Scientist: How does a small helical binder cover exposed hydrophobic side chains while satisfying the charges and backbone groups around them? That is the problem at this site on a bacterial 4Fe-4S dicluster domain-containing protein.

The target is: MRKVLIAKYMSRCMGCMSCMFACARRVRKSLSVAKSAIRIKTKGGYSSGNMVADHCLGCEEPPCIPFCPEGALVKRKNGGIILKPDLCNGCKKCIEGCPVRAIFWDEEKKLPIFCIHCGNCVEFCPHKCLEIGEI

The starting 69-residue minibinder is: QSYHEIYKEFFKEFKEQYLENGNLKKFVKYFAKEMGMEDDEEFLEVMEKFFKEVYELFKEDDFEIFFLN

Co-folded model of the target and the binder:
Amino acid sequence: MRKVLIAKYMSRCMGCMSCMFACARRVRKSLSVAKSAIRIKTKGGYSSGNMVADHCLGCEEPPCIPFCPEGALVKRKNGGIILKPDLCNGCKKCIEGCPVRAIFWDEEKKLPIFCIHCGNCVEFCPHKCLEIGEI
Amino acid sequence: QSYHEIYKEFFKEFKEQYLENGNLKKFVKYFAKEMGMEDDEEFLEVMEKFFKEVYELFKEDDFEIFFLN
Repeated sequence: MRKVLIAKYMSRCMGCMSCMFACARRVRKSLSVAKSAIRIKTKGGYSSGNMVADHCLGCEEPPCIPFCPEGALVKRKNGGIILKPDLCNGCKKCIEGCPVRAIFWDEEKKLPIFCIHCGNCVEFCPHKCLEIGEI
Repeated sequence: QSYHEIYKEFFKEFKEQYLENGNLKKFVKYFAKEMGMEDDEEFLEVMEKFFKEVYELFKEDDFEIFFLN
């Protein structure tokens, strides 16, 4: 059983970006969207209702893991990946290993940024676009 | 003007003006008006909680703001 972030109701999204700021605050003590593991983007403008949330899907067999030459990415028990930062050499190869391009990069720390399925962003979406789901 | 730019201005203003001198509810109402969400009760509630937590970050010496992005 996997317990992962699901962007189930993105048609409700008005593009307020509070989920991104809540994520960056939680994972990096930052209000920079560049530090967020969830990225909201639009296909037709923020008023269009065509908002998309880019975040790690919590794959059962993460295709990004074999892209790491140092073994710094390991399988998370409940789906997705965990980083061992001591092993990361900063090569960014894991970014190319994600088929939905949901691994982002921390230019300050030289480490990848990806969703760890903590659910903090769910609490900061006023229109309930996001949930932690069991699959 | 994108919502990202609105947030950047209000995070700066929140620290400089509203934390030291203002009522959090009044600030959140003003912020919501600029977002076009003044009448959205769920947005107001979430933003009040959010900015209260941002206030606690401003107490930390190593806190980063937008301008490093």

Colleague: All structures and outcomes here are computed, so binding is a prediction and never a measurement. Substitutions are in the binder, and the residues they contact belong to the target.

Scientist: What about Tyr7His, Asp62Leu and Phe63Tyr? Tyr7 hydrogen-bonds to the Cys16 backbone and packs against Cys16 and Phe21. Asp62 grazes Lys29, and Phe63 contacts Lys29 and Leu31.

Colleague: Predicted affinity decreases, and the binder has no reliable placement. Histidine may be too short to reach that backbone, but the substitutions cannot be separated.

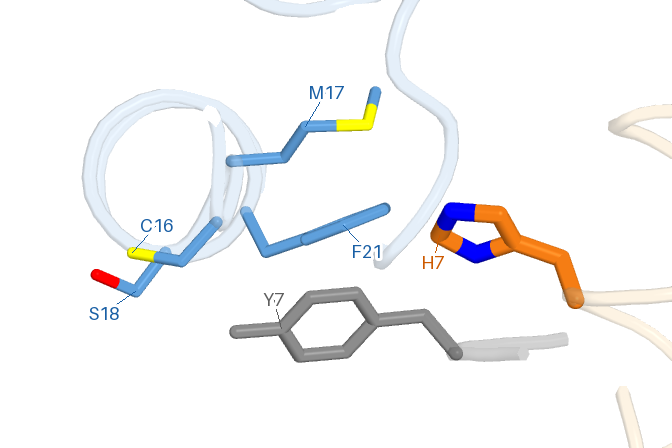
Tyr7His overlaid near target Cys16 and Phe21, with the old side chain gray, the new one orange and target residues blue. Throughout, dashed lines are the polar contacts of just the one model drawn; the text follows the consensus of the predictions, so the two can differ.

Scientist: And Tyr3Thr with Val54Arg? Tyr3, in the first helix, covers Gly15 and Met17, while Val54, in the third, meets Leu31.

Colleague: This candidate is less likely to bind, by the model, and its position is uncertain. Losing a ring and putting charge against leucine could each weaken packing.

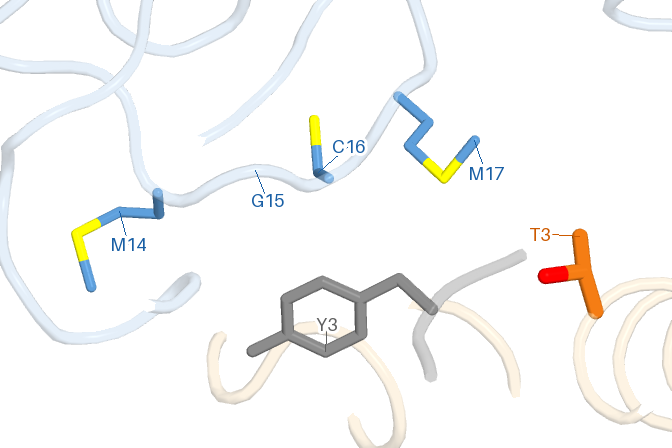
Tyr3Thr overlaid near target Gly15 and Met17.

Scientist: Consider Tyr7Lys, Lys49Ala and Asn69Leu. Besides Tyr7's contacts, this involves Lys49, which pairs with Glu123 and lies against Phe124. Asn69 has no steady partner.

Colleague: The set is predicted to be damaging, with no dependable pose. Removing both an aromatic contact and a salt bridge is a plausible cause.

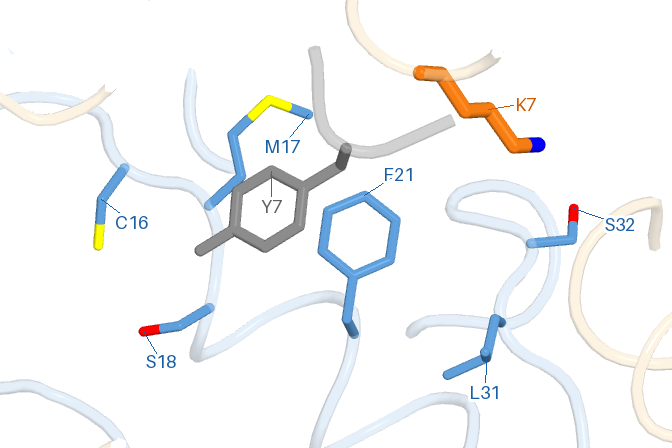
Tyr7Lys overlaid near target Cys16 and Phe21.

Scientist: What of Phe50Trp and Leu57Tyr in the third helix? Phe50 sits against Phe21, Ala22 and Phe124, and Leu57 against Arg25.

Colleague: Predicted affinity falls, and no clear arrangement emerges. The bigger rings may crowd the target's helices.

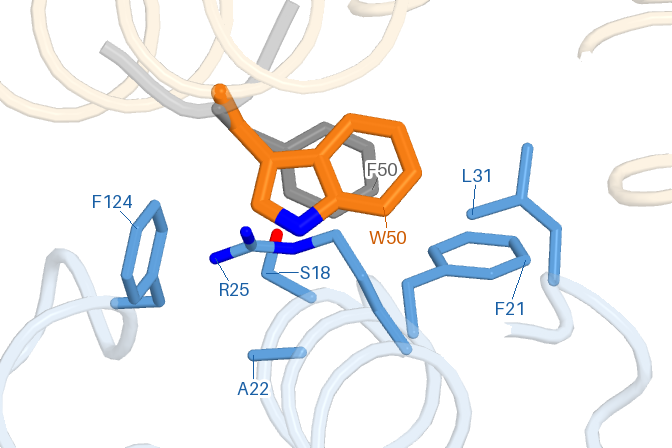
Phe50Trp near target Phe21, Ala22 and Phe124.

Scientist: Val46 contacts Phe124 and Pro126, while Glu53 touches Phe124 and forms a salt bridge with Arg25. How do Val46Asn and Glu53Ile fare?

Colleague: Binding is less likely, by the model, and the geometry is unresolved. The pair puts an amide on a nonpolar patch and removes a partner for arginine, and either could cost.

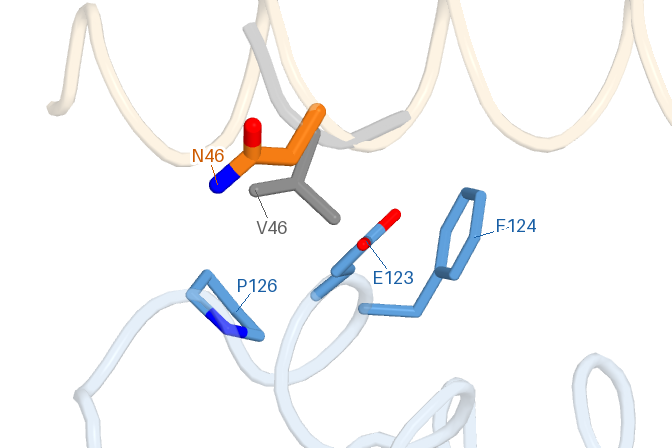
Val46Asn overlaid near target Phe124 and Pro126.

Scientist: Take Met47Thr, Lys49Asn and Phe66Gln. Met47 brushes Ser18, Lys49 pairs with Glu123, and Phe66 only skims Leu31 and Ser32.

Colleague: Predicted affinity drops, without a trustworthy pose. Lost charge pairing may contribute, or the polar replacements may loosen the binder's own packing.

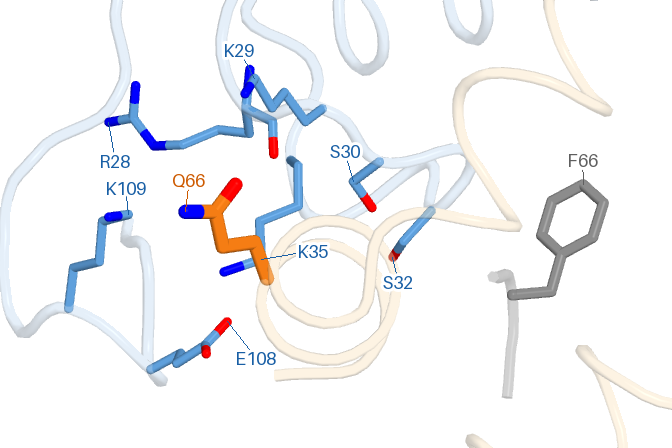
Phe66Gln overlaid near target Ser30 and Ser32.

Scientist: What about Phe43Tyr and Lys49Arg? Phe43 rests on Cys16 and Pro126, and Lys49 on Glu123 and Phe124.

Colleague: They are predicted to be damaging, leaving the placement in doubt. Arginine keeps the charge, so I suspect the added hydroxyl suits its nonpolar surroundings poorly.

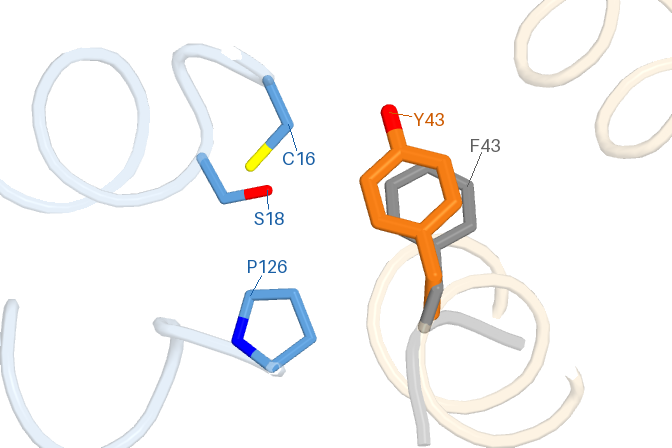
Phe43Tyr near target Cys16 and Pro126.

Scientist: And Asp40Leu, Phe50Val and Glu64Phe? Asp40 hydrogen-bonds to His127, and Phe50 meets Phe21, Ala22 and Phe124. Glu64 touches Ser30, bonds backbone to backbone with Leu31, and sits near the like-charged Glu108.

Colleague: The model makes binding less likely and finds no settled position. Any relief of repulsion may be outweighed by losing the His127 bond or by valine's short reach.

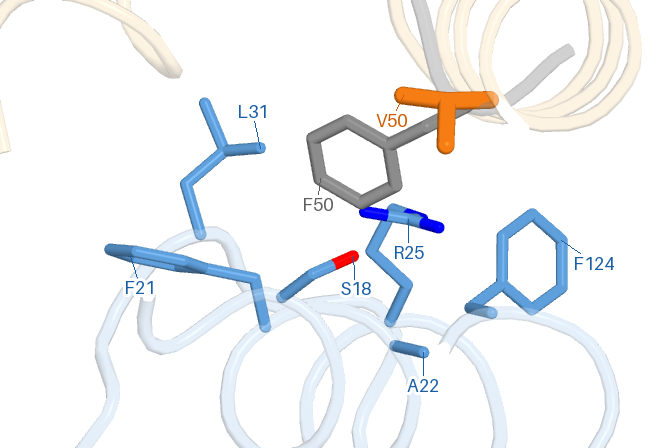
Phe50Val near target Phe21, Ala22 and Phe124.

Scientist: How about Phe50Met with Phe66Leu? That replaces the ring against Phe21, Ala22 and Phe124, and the one skimming Leu31 and Ser32.

Colleague: Predicted affinity increases greatly, and this becomes the current lead. Met50 packs against Arg25 and Phe124, Leu66 forms a backbone hydrogen bond with Ser32, and binder Tyr3 and Met37 gain contact with Cys16. Long, flexible methionine may fit better than a ring, and leucine may let the backbone approach, but neither is tested alone.

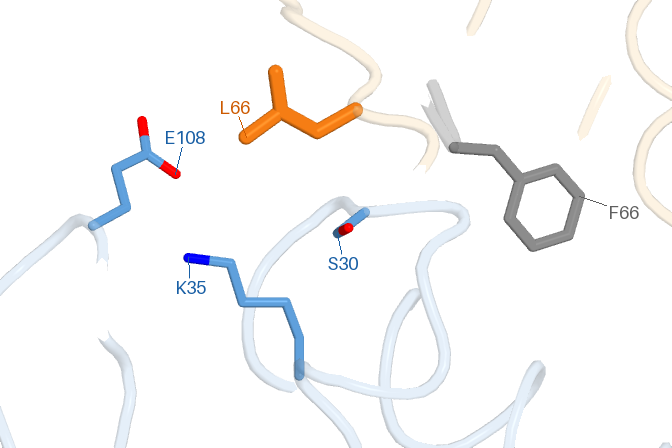
Phe66Leu overlaid near target Ser30, Lys35 and Glu108.

Scientist: On that lead, what do His4Gln and Tyr7Glu do? His4 touches Met17, while Tyr7 bonds to the Cys16 backbone and contacts Met17 and Phe21.

Colleague: Predicted affinity decreases sharply. Gln4 only grazes Ser32. Glu7 hydrogen-bonds to Ser32 and the Val33 backbone instead, and binder Tyr3 loses Gly15 and Cys16. The new bonds apparently cannot make up for releasing that target loop.

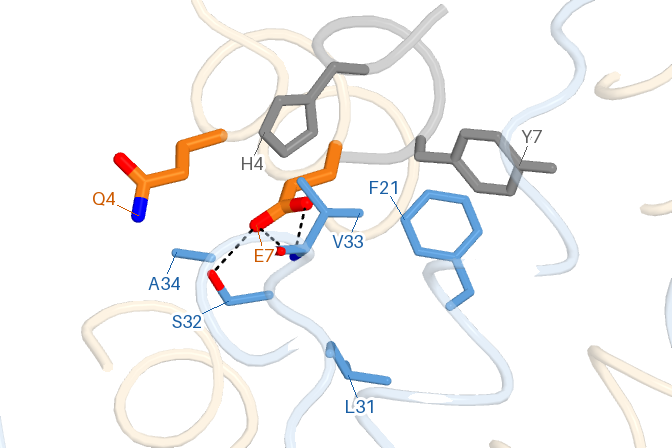
Tyr7Glu and His4Gln overlaid near target Phe21, Ser32 and Val33.

Scientist: And Asn23Asp, Lys49Arg and Phe63Tyr? Asn23 has no steady partner, Lys49 now lies against Phe124, and Phe63 against Lys29.

Colleague: These are predicted to be tolerated, with no real change, so the current lead stays. Asp23 remains unengaged, Arg49 keeps Phe124 and bonds to the Glu123 backbone, and Tyr63 just brushes Lys29. This hints that Lys49Arg and Phe63Tyr are not the problem in the earlier candidates, though the background differs.

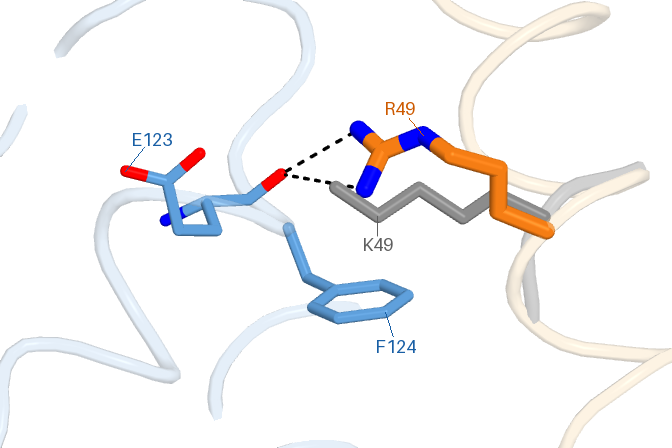
Lys49Arg near target Glu123 and Phe124.

Scientist: What about Asp40Ser with Ile65Leu? Asp40 reaches from a loop to His127, and Ile65 has no lasting target contact.

Colleague: The candidate is far less likely to bind, by the model, and has no reliable pose. Serine may not sustain the His127 bond, although Ile65 could matter within the binder.

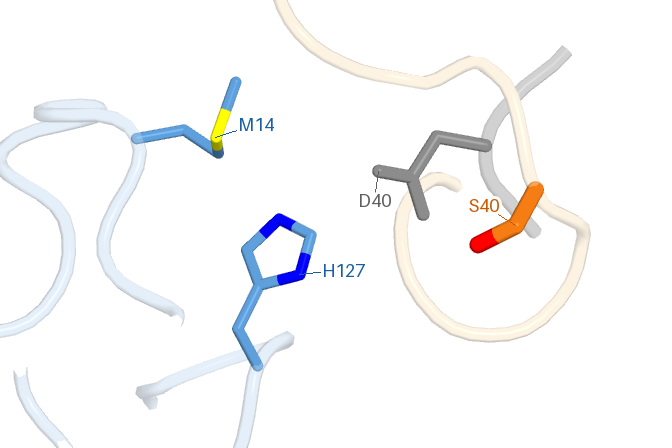
Asp40Ser near target Met14 and His127.

Scientist: Consider Phe11Ile, Met37Glu and Phe58Gly. Phe11 covers Phe21 and Leu31, Met37 touches Cys16, and Phe58 meets Leu31.

Colleague: They are predicted to be severely damaging, and the placement becomes uncertain. Together they remove much hydrophobic surface, and glycine may also destabilize the third helix.

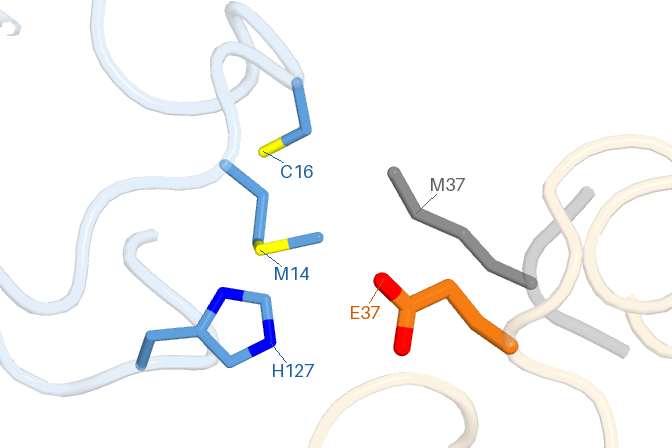
Met37Glu near target Met14, Cys16 and His127.

Scientist: How do Glu42Pro, Leu57Asp and Phe63Tyr fare? Glu42 touches Pro126 and pairs with Lys128, Leu57 lies against Arg25, and Phe63 against Lys29.

Colleague: The combination is predicted to be advantageous and becomes the current lead. Pro42 keeps Pro126 but gives up the salt bridge, Asp57 forms one with Arg25, and Tyr63 packs against Leu31. Binder Met50 gains Ser18, Phe21 and Ala22. The new charge pair and fuller packing may explain it, though the credit cannot be divided.

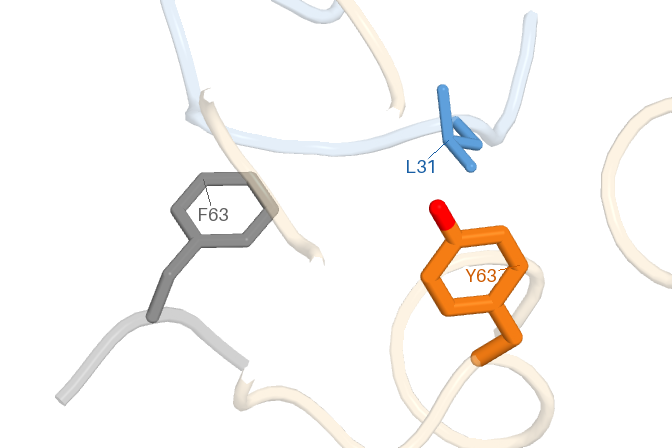
Phe63Tyr overlaid near target Leu31.

Scientist: From there, what of Tyr7Trp and Phe67Tyr? Tyr7 contacts Phe21 and the Cys16 backbone, and Phe67 rests on Leu31.

Colleague: Predicted affinity decreases. Trp7 keeps both contacts and adds Met17 and Ser18, but Tyr67 leaves Leu31 and merely grazes Ser32. Binder His4 loses Phe21 and Val33, and Leu66 loses its bond to Ser30. Extra bulk may be displacing useful neighbors.

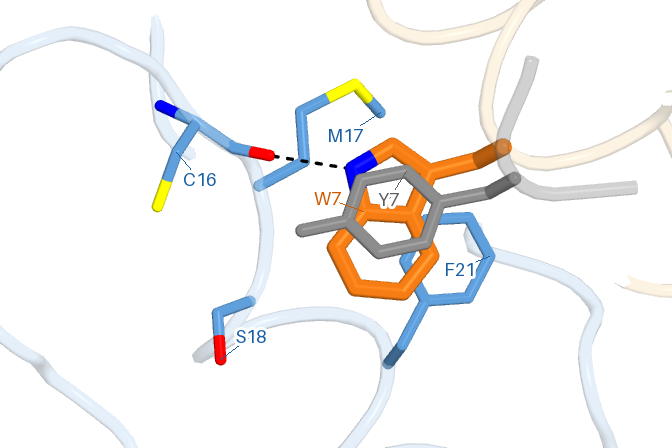
Tyr7Trp near target Cys16, Met17, Ser18 and Phe21.

Scientist: And Tyr7Arg, Met50Phe and Phe58Leu? Tyr7 holds Cys16 and Phe21, Met50 contacts Ser18, Phe21, Ala22 and Phe124, and Phe58 spans Arg25, Lys29 and Leu31.

Colleague: Binding is much less likely, by the model, and the binder shifts. Arg7 only skims Leu31 and Ser32, and Leu58 has no steady contact. Phe50 still packs broadly, but binder Tyr3 and His4 lose contacts with the target's Gly15 to Met17 loop. Removing the rings at 7 and 58 probably contributes, so Phe50 cannot be singled out.

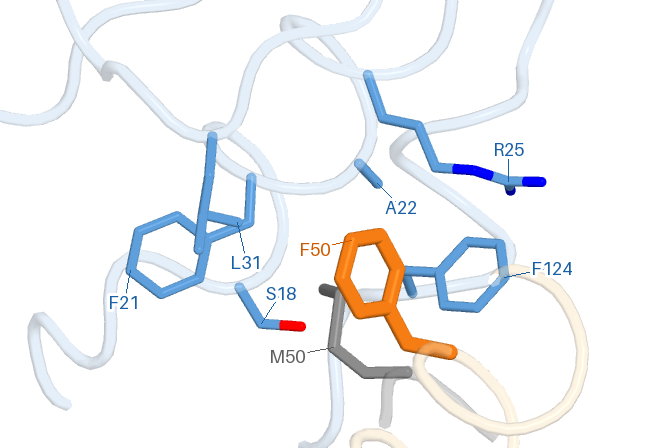
Met50Phe near target Phe21, Arg25, Leu31 and Phe124.

Scientist: Which design comes out best overall?

Colleague: The one carrying Glu42Pro, Phe50Met, Leu57Asp, Phe63Tyr and Phe66Leu. Its predicted binding is far better than the start's, with a confidently modelled interface.

Its sequence is: QSYHEIYKEFFKEFKEQYLENGNLKKFVKYFAKEMGMEDDEPFLEVMEKMFKEVYEDFKEDDYEILFLN

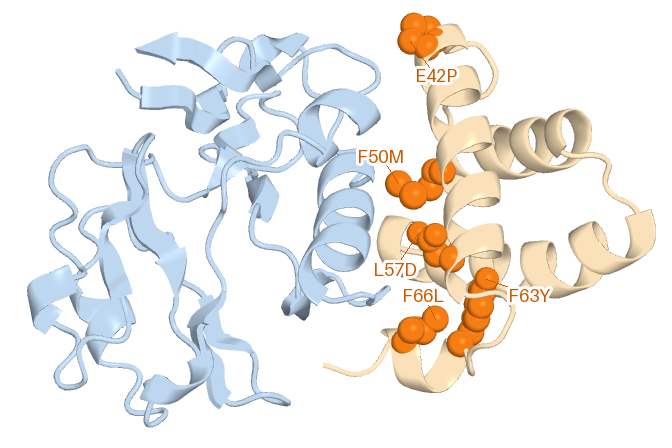
The final complex, with the target pale blue, the binder pale orange and side chains that differ from the start as orange spheres.

Scientist: So what does this target want from a binder?

Colleague: The predictions favor aromatic cover of target Gly15 to Met17 and Phe21 by binder Tyr3, His4 and Tyr7, with Tyr7 also bonding to the Cys16 backbone. They favor flexible Met50 against Phe21 and Phe124, and nonpolar Pro42, Phe43 and Val46 around Pro126. Target Leu31 draws a hydrophobic cluster of binder Phe11, Val54, Phe58, Tyr63, Leu66 and Phe67, with Leu66 also bonding to the neighboring backbone. Acidic side chains suit the edges, with Asp40 at target His127, and Glu53 and Asp57 at Arg25.

The predictions argue against replacing Tyr7 or Asp40, putting valine or a large ring at 50, and bringing charged or polar groups onto the hydrophobic contacts. Every candidate combines substitutions, so each preference remains an inference.